# Reading a binder's interface with GMP synthase

Let's begin with a tryptophan. It sits on a loop of our target, glutamine-hydrolyzing GMP synthase, near a histidine, two tyrosines and a helix bearing an arginine. Against this surface an 85-residue minibinder lays two helices and its N-terminal loop.

Target sequence: MTVIIIDNGSQYTHLIKRNCRDLDFYAEVLNNKTATLADIENVRKKDNTKGIESVILSGGPSSVYSGNNGIAEELTHAVFDGKLDIPLLGICFGHQLIAHALGGKVEKGKSAEYGIAKIAIDEPDVLFKGVPHEINAWVSHFDEVKKMPDGFVSLAHSATCAHEAMQHKTKKIFGVQFHPEVWHTENGERILENFLRV

Starting binder: SRYDRLSEEEKEEEEMIMLQVLSDDMKDFIERVEAKGSVSPEDRKFLEKMIKAAEELQAQAVPGSLPKIEELAEELRSLLRRLSQ

Modelled complex:
């Protein structure tokens, strides 16, 4: 079972890959700025058993307004438009990118979140199945999703960030502002497993 | 948890990744403050959050990573003392 990780320059990409491995998912890492849809198709051909099960967009230091969001933006559109039928998760920058690409609004928050934040779960299905109503999570961001795209539901919030998680009402498209791949995030492995088995 | 099931060597590897993250964030913070030419109350509050994060990492650290994490935590605290003077 293969997961593609689109690396947007995250400090945590190795932890995403390790979390996937520990859940028995092989993770292939592709660079956001140099990878193409052909490279993704080549990964699908290498996995003779089931092909690509899902895509994870990593965090990263960039702004969604930088003018070049790479293959991650193309994948987001392809999944949303139904041209690619696979689940999609955006983490931190990837969460913001999904929102931006699909018509939402990303802005600098009132104050940065850094270190540990308390996350309140508003909607437990699907991403938070079996997760307590409140968790401590690792956060590291200045920007946040201010307005979700049409067709999305907010799944979680913190004291300062209204949309710590989101999902599309009917499509398998998810985002989290916090870092489930970092062990300081309570139930982070459960959240990742819930996505990977969607 | 997955982390609790890791070997001590594996825990050290993940802790060293987080140490590098905090070290890079400290460098980025210094660059931002230098570029502005001033230190705001928000900057001091952010540095305090970084110190707390380093101290939380220190409290969980295995012996192999602990000395380096302690060093980073002290660098951050020293930086806060200088910015508060």
């Amino acid at each position: 079972m293969t997961v593609i990780i689109i690396d947007n320059g995250s400090q945590y990409t190795h932890l995403i890959k390790r979390n996937c491995r520990d859940l028995d998912f092989y993770a292939e890492v592709l660079n956001n700025k140099t990878a193409t849809l052909a490279d993704i198709e080549n990964v699908r051909k290498k996995d003779n058993t089931k092909g690509i099960e899902s895509v994870i967009l990593s965090g990263g230091p960039s702004s969604v307004y930088s003018g070049n969001n790479g293959i991650a933006e193309e994948l987001t559109h392809a999944v949303f438009d139904g041209k690619l039928d696979i689940p999609l998760l955006g983490i931190c920058f990837g969460h913001q990118l999904i929102a931006h690409a699909l018509g939402g609004k990303v802005e600098k928050g009132k104050s940065a979140e850094y270190g540990i934040a308390k996350i309140a779960i508003d909607e437990p299905d699907v991403l938070f199945k079996g997760v307590p109503h409140e968790i401590n999570a690792w956060v590291s961001h200045f920007d946040e999703v201010k307005k979700m795209p049409d067709g999305f539901v907010s799944l979680a919030h913190s004291a300062t960030c209204a949309h710590e998680a989101m999902q599309h009402k009917t499509k398998k498209i998810f985002g989290v502002q916090f870092h489930p791949e970092v062990w300081h995030t309570e139930n982070g492995e459960r959240i990742l497993e819930n996505f990977l088995r969607v | 948890s997955r982390y609790d099931r890791l070997s001590e060597e594996e825990k050290e590897e993940e802790e060293m990744i987080m140490l590098q993250v905090l070290s890079d964030d400290m460098k980025d913070f210094i660059e931002r403050v230098e570029a502005k030419g001033s230190v705001s109350p928000e900057d001091r509050k952010f540095l305090e959050k970084m110190i707390k994060a380093a101290e939380e990492l220190q409290a969980q650290a295995v012996p192999g990573s602990l000395p380096k994490i302690e060093e980073l935590a002290e660098e951050l605290r020293s930086l806060l003392r200088r910015l508060s003077q």

Structures and outcomes here are computed, not measured: we infer each mutation's effect from how a model rates the interface. Each variant is built on the best design so far and compared with it.

## V21→A

The binder's V21, in helix 1, rests against target Q11 and Y12. We alter it to alanine, and the predicted grip tightens.

A21 keeps both neighbours and adds a backbone hydrogen bond to Q11, while binder L57 reaches target H184. A smaller side chain probably lets the helix settle closer. We carry A21 forward.

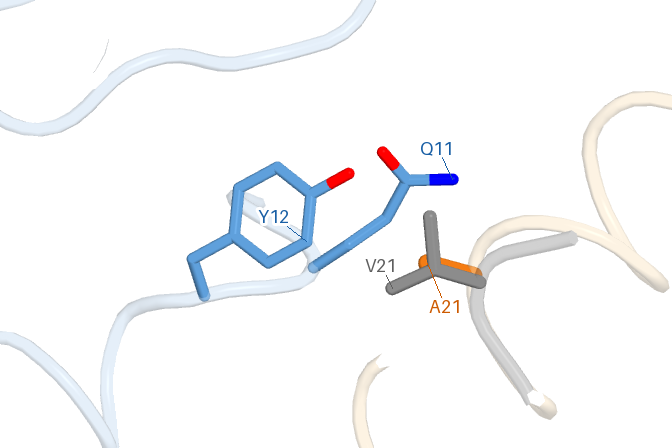
V21→A beside Q11 and Y12, with the old side chain gray, the new one orange and target residues blue. Only one of the repeated predictions is pictured each time, with dashes for its possible hydrogen bonds; the text counts only contacts that most of the models share.

## S65→A

Binder S65, in helix 3, has no lasting contact with the target. Once alanine is introduced, the modelled interaction persists essentially unaltered. Alanine makes no contact either, which likely explains why, and we keep serine.

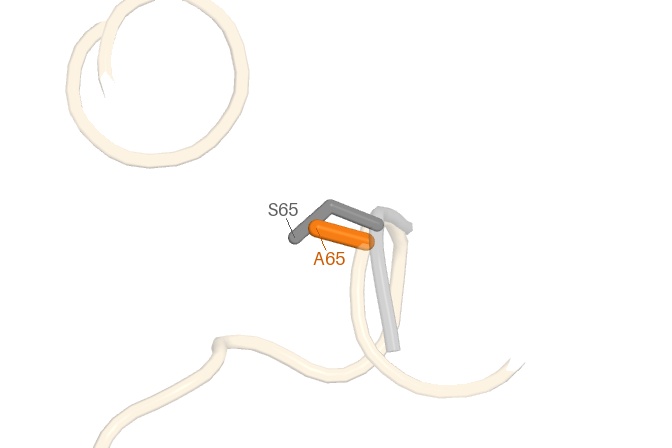
S65→A, with no target residue near enough to draw.

## S1→N + E15→Q + M16→L

The binder's S1 grazes target E189. In helix 1, E15 lies against the target's tryptophan, W183, and M16 has no regular partner. Evaluating this variant suggests unchanged binding.

Each replacement behaves much like its predecessor, with glutamine still on W183. We keep none of them.

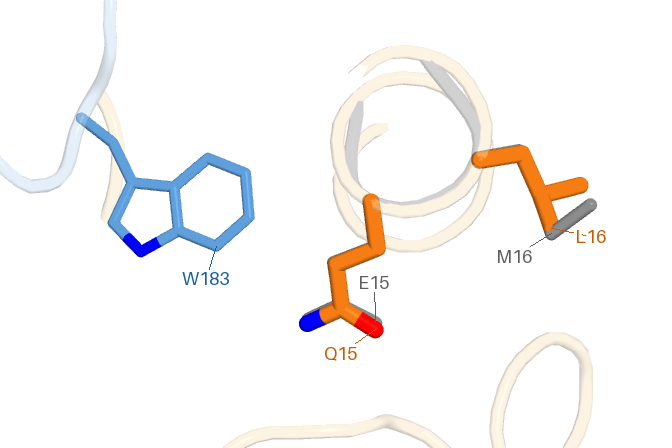
E15→Q and M16→L, with target W183.

## S40→T

Binder S40 sits in a loop, off the interface. We change it to threonine, and the predicted grip stays about as it was. Threonine also stays clear of the target, so we leave it behind.

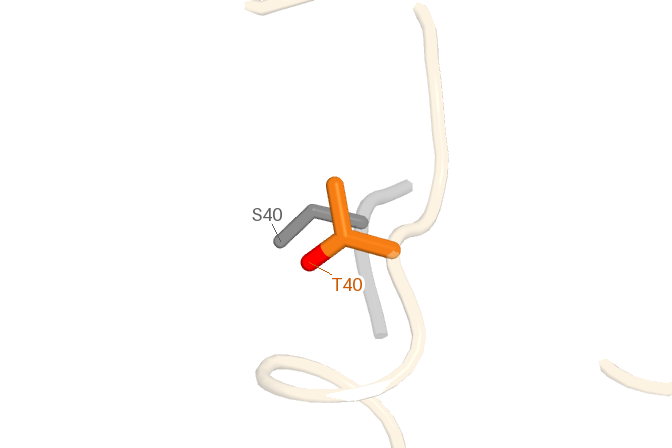
S40→T, with no target residue within drawing range.

## E13→M

In helix 1, binder E13 leans on target R18 and forms a salt bridge with it. With methionine introduced, the computed interaction holds steady.

M13 only brushes target H14 and R18. The bridge seems dispensable, perhaps because binder E14 also pairs with R18. With nothing gained, E13 stays.

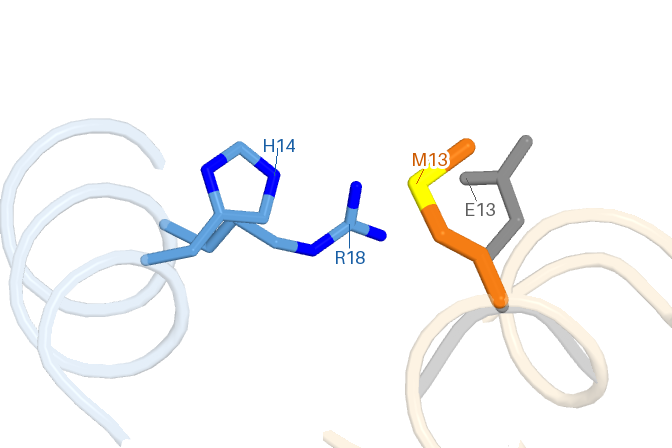
E13→M near target H14 and R18.

## I17→L

Binder I17, midway along helix 1, meets target L15. Modelling leucine here suggests poorer binding.

Leucine still touches L15, but binder A21 loses its backbone hydrogen bond to target Q11. These side chains are equally large and greasy, so the different branching may be nudging the helix. We retain isoleucine.

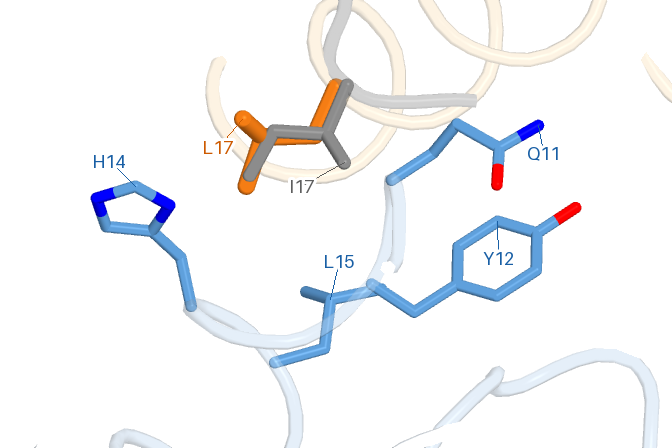
I17→L among target Q11, Y12, H14 and L15.

## E15→Q + L22→S + A53→V

Binder E15 touches target W183, L22 touches target Y114, and A53, in helix 2, sits against Y114 and W138. We alter all three, and the predicted grip is about the same.

Q15 and V53 keep their partners, S22 hardly reaches Y114, and binder K49 loses its hydrogen bond to the backbone of target A112. The larger valine might offset the smaller serine, but we cannot separate them. We move on without these mutations.

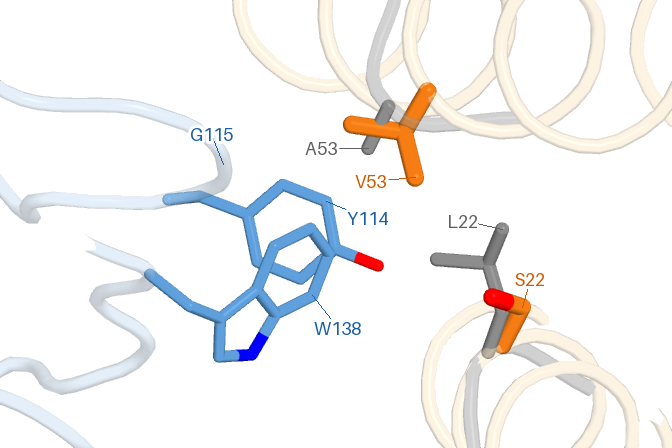
A53→V and L22→S beside target Y114, G115 and W138.

## R2→E + E13→W + A21→K

From the N-terminal loop, binder R2 forms a salt bridge with target D22 and hydrogen bonds with N19 and E189. E13 pairs with target R18, and A21 sits against Q11 and Y12. Once these mutations are introduced, the predicted interaction weakens sharply.

E2 now faces the like charge of D22, W13 trades R18 for target H14, and K21 lacks the backbone bond to Q11. Repulsion and crowding are both plausible, though no single mutation can be blamed. We discard the set.

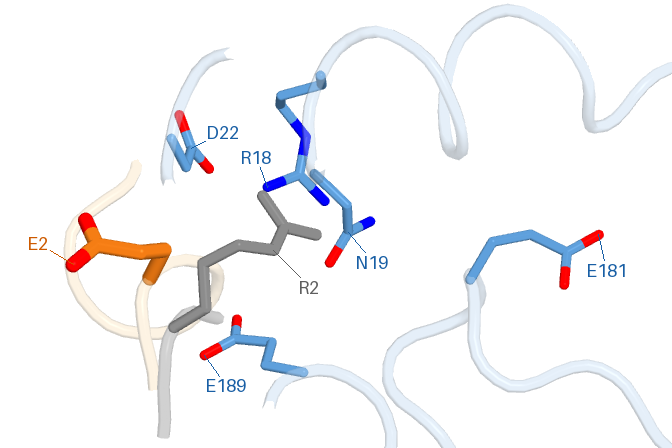
R2→E amid target R18, N19, D22, E181 and E189.

## E14→K

Binder E14, in helix 1, touches target L15, R18 and W183, with a salt bridge to R18. Modelling lysine here suggests much poorer binding.

K14 puts a positive charge near R18 and keeps its packing only with W183. Losing both the bridge and the packing, with no new partner, probably accounts for the drop. Glutamate stays.

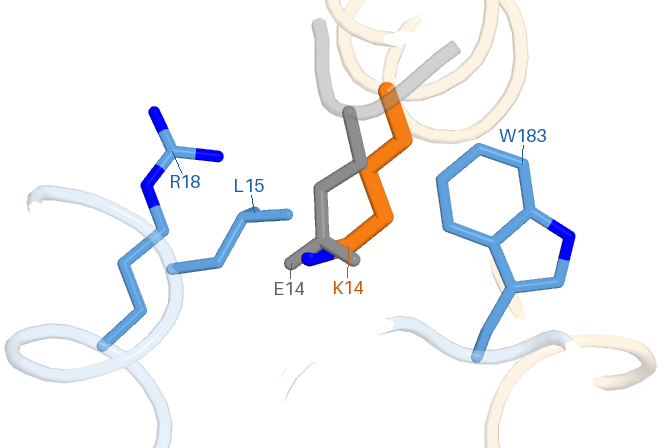
E14→K with target L15, R18 and W183.

## E13→K + E14→R + R32→N

Binder E13 and E14 both pair with target R18, while R32, farther along helix 1, rests on target F142. We alter all three, and the predicted grip is roughly preserved.

Both new positive charges lie near R18, and N32 leaves F142. Yet R14 keeps the packing that lysine lost and reaches target D22 for a salt bridge, while binder E10 takes over pairing with R18. That rearrangement may compensate, so positive charge at position 14 is not always costly. Still, we adopt nothing.

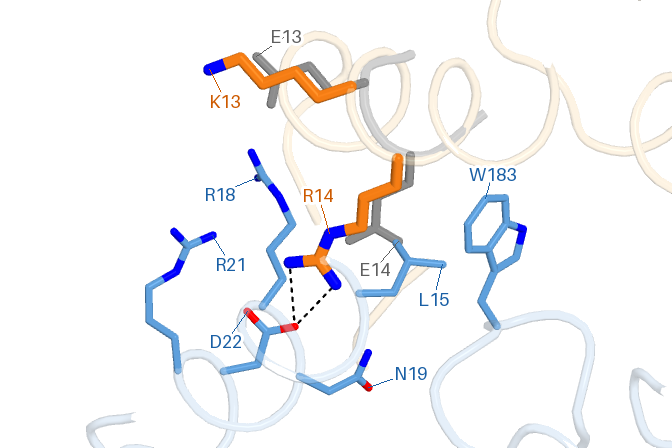
E14→R and E13→K near target L15, R18, N19, R21, D22 and W183.

## A21→N

We return to binder A21, against target Q11 and Y12. Once asparagine is introduced, the modelled interaction weakens.

N21 gains a hydrogen bond to Y12, but its backbone bond to Q11 goes, as does binder D25's bond to Q11. As with valine, extra bulk seems to suit this spot less well, so we keep alanine.

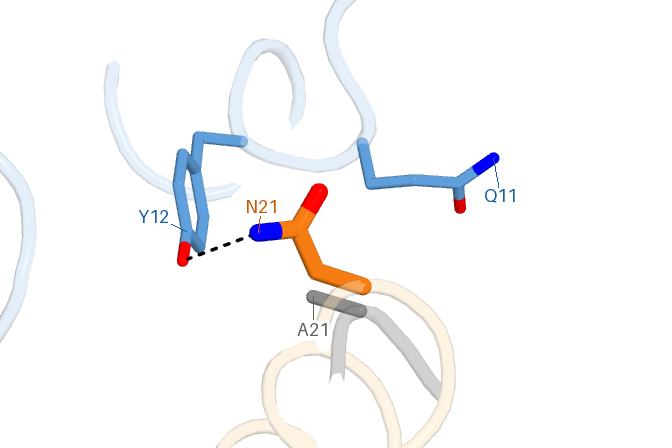
A21→N beside target Q11 and Y12.

## E9→P + E56→L + Q60→E

Binder E9, early in helix 1, has no stable target contact. In helix 2, E56 touches target I116, and Q60 hydrogen-bonds to target W183. Evaluating this variant suggests better binding.

L56 lies against both I116 and target H184, E60 hydrogen-bonds to H184, and P9 stays off the interface. Leucine is a natural partner for isoleucine, and glutamate can accept a hydrogen bond from histidine. Either may help, but neither is tested alone. We carry all three mutations forward.

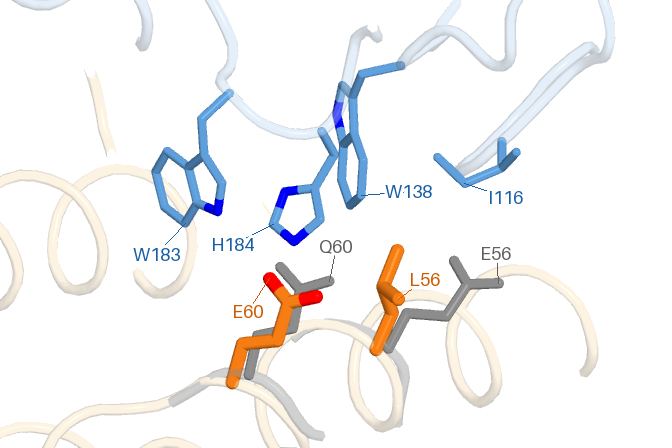
E56→L and Q60→E with target I116, W138, W183 and H184.

## E15→L + D24→Y + E60→I

Binder E15 lies on target W183, D24 in helix 1 grazes target Q11, and E60 bonds to H184. We alter the three together, and the predicted grip loosens greatly.

Y24 settles on Q11 and I60 on W183, but L15 scarcely meets the tryptophan and the H184 bond is gone. The new hydrophobic contacts apparently cannot make up the losses, so we drop this variant.

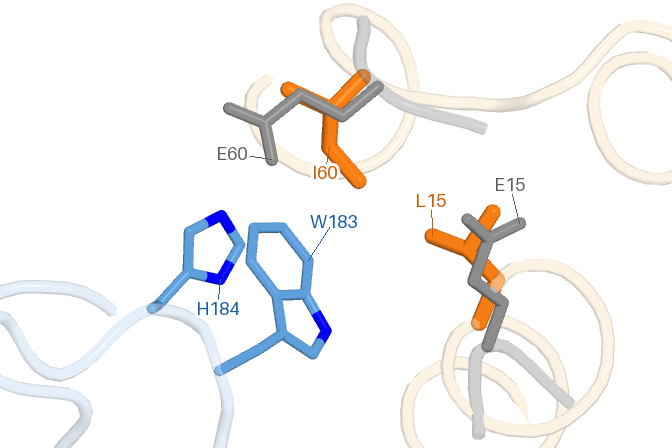
E60→I and E15→L by target W183 and H184.

## E13→Q + E15→V + E60→G

These binder glutamates engage target R18, W183 and H184, respectively. Once the mutations are introduced, the computed interaction weakens markedly.

Q13 and V15 only skim their partners, G60 has none, and binder R2 shifts away from target D22. Like the previous variant, this one loses contact at both 15 and 60, a possible shared cause. We keep the glutamates.

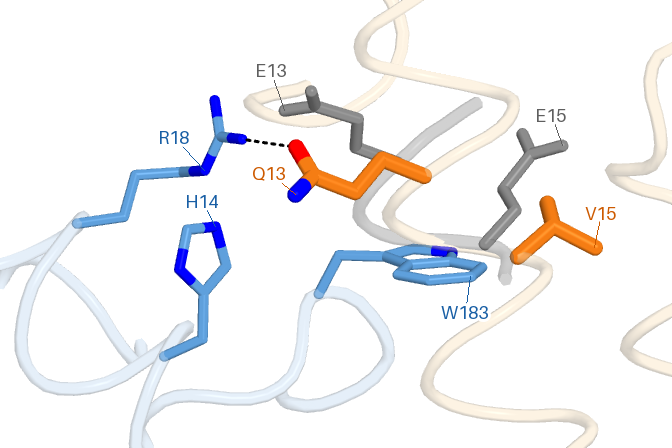
E13→Q and E15→V near target H14, R18 and W183.

## Y3→R + M18→R + D25→P

Binder Y3, in the N-terminal loop, touches target W183. In helix 1, M18 nestles among target Y12, W138, V182 and W183, and D25 hydrogen-bonds to Y114. Modelling this variant suggests far poorer binding.

The model cannot place the binder reliably, so we have no contacts to interpret. A charge in a hydrophobic pocket and a proline within a helix are both plausible culprits. We reject the set.

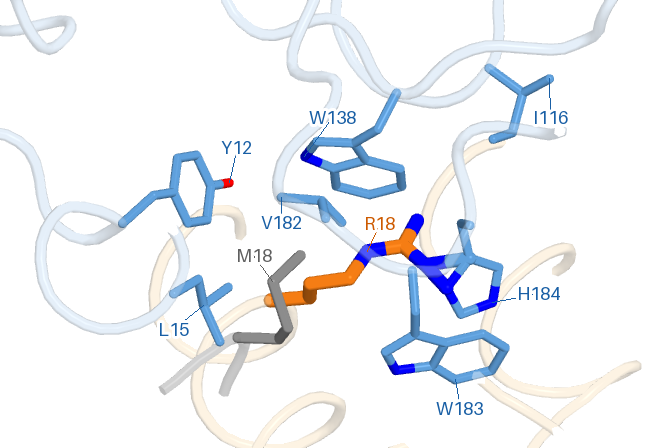
M18→R among target Y12, L15, I116, W138, V182, W183 and H184.

## E15→Q

Here we alter only binder E15, against target W183, and the predicted grip stays much as it was.

Glutamine keeps that contact, and binder E60 now touches W183 too. Shape seems to matter more than charge at position 15. We leave E15 in place.

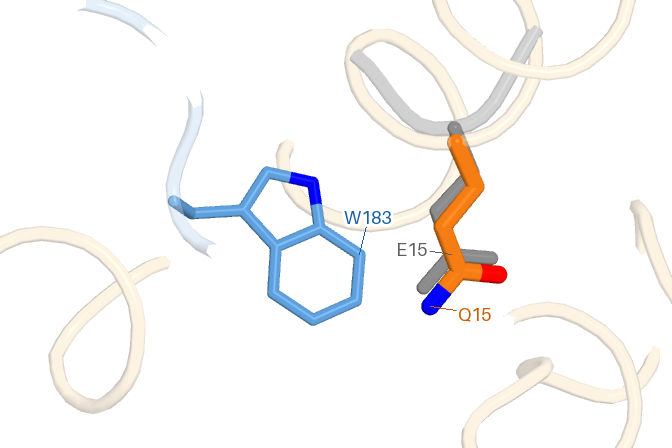
E15→Q against target W183.

## What this target wants

The best design overall carries V21→A + E9→P + E56→L + Q60→E. Its interface is confidently modelled, and it is predicted to bind better than the starting design.

Final binder: SRYDRLSEPEKEEEEMIMLQALSDDMKDFIERVEAKGSVSPEDRKFLEKMIKAAELLQAEAVPGSLPKIEELAEELRSLLRRLSQ

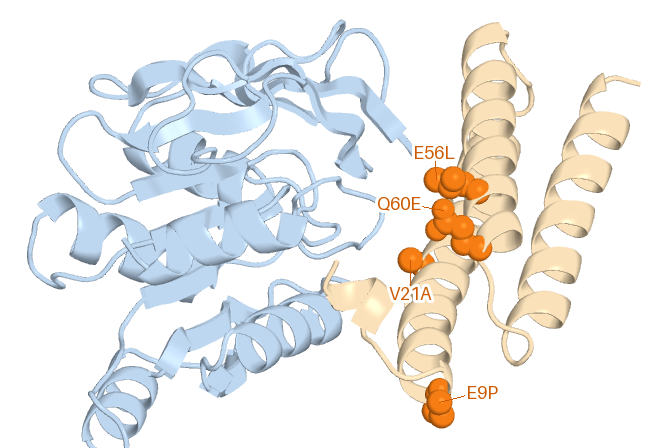
The final complex, target pale blue and binder pale orange, with side chains that differ from the start as orange spheres.

Along binder helix 1, the predictions favor a small alanine at 21 against target Q11 and Y12, and isoleucine over leucine at 17. They favor glutamate at 14 facing target R18, although arginine is tolerated in one combination, and glutamate or glutamine at 15 on target W183. Position 13 is more forgiving.

In helix 2, they favor leucine at 56 with glutamate at 60, toward target I116 and H184, on evidence from combined mutations. Similar evidence supports keeping binder R2 by target D22, hydrophobic M18 in the aromatic pocket, and D25 on target Y114. Binder F46, M50 and A53 also cover Y114, though only A53 is varied.

The predictions argue against extra bulk at 21 and a lone lysine at 14. More tentatively, they disfavor acid at 2, charge at 18, proline at 25, and giving up the polar side chains at 15 and 60 together.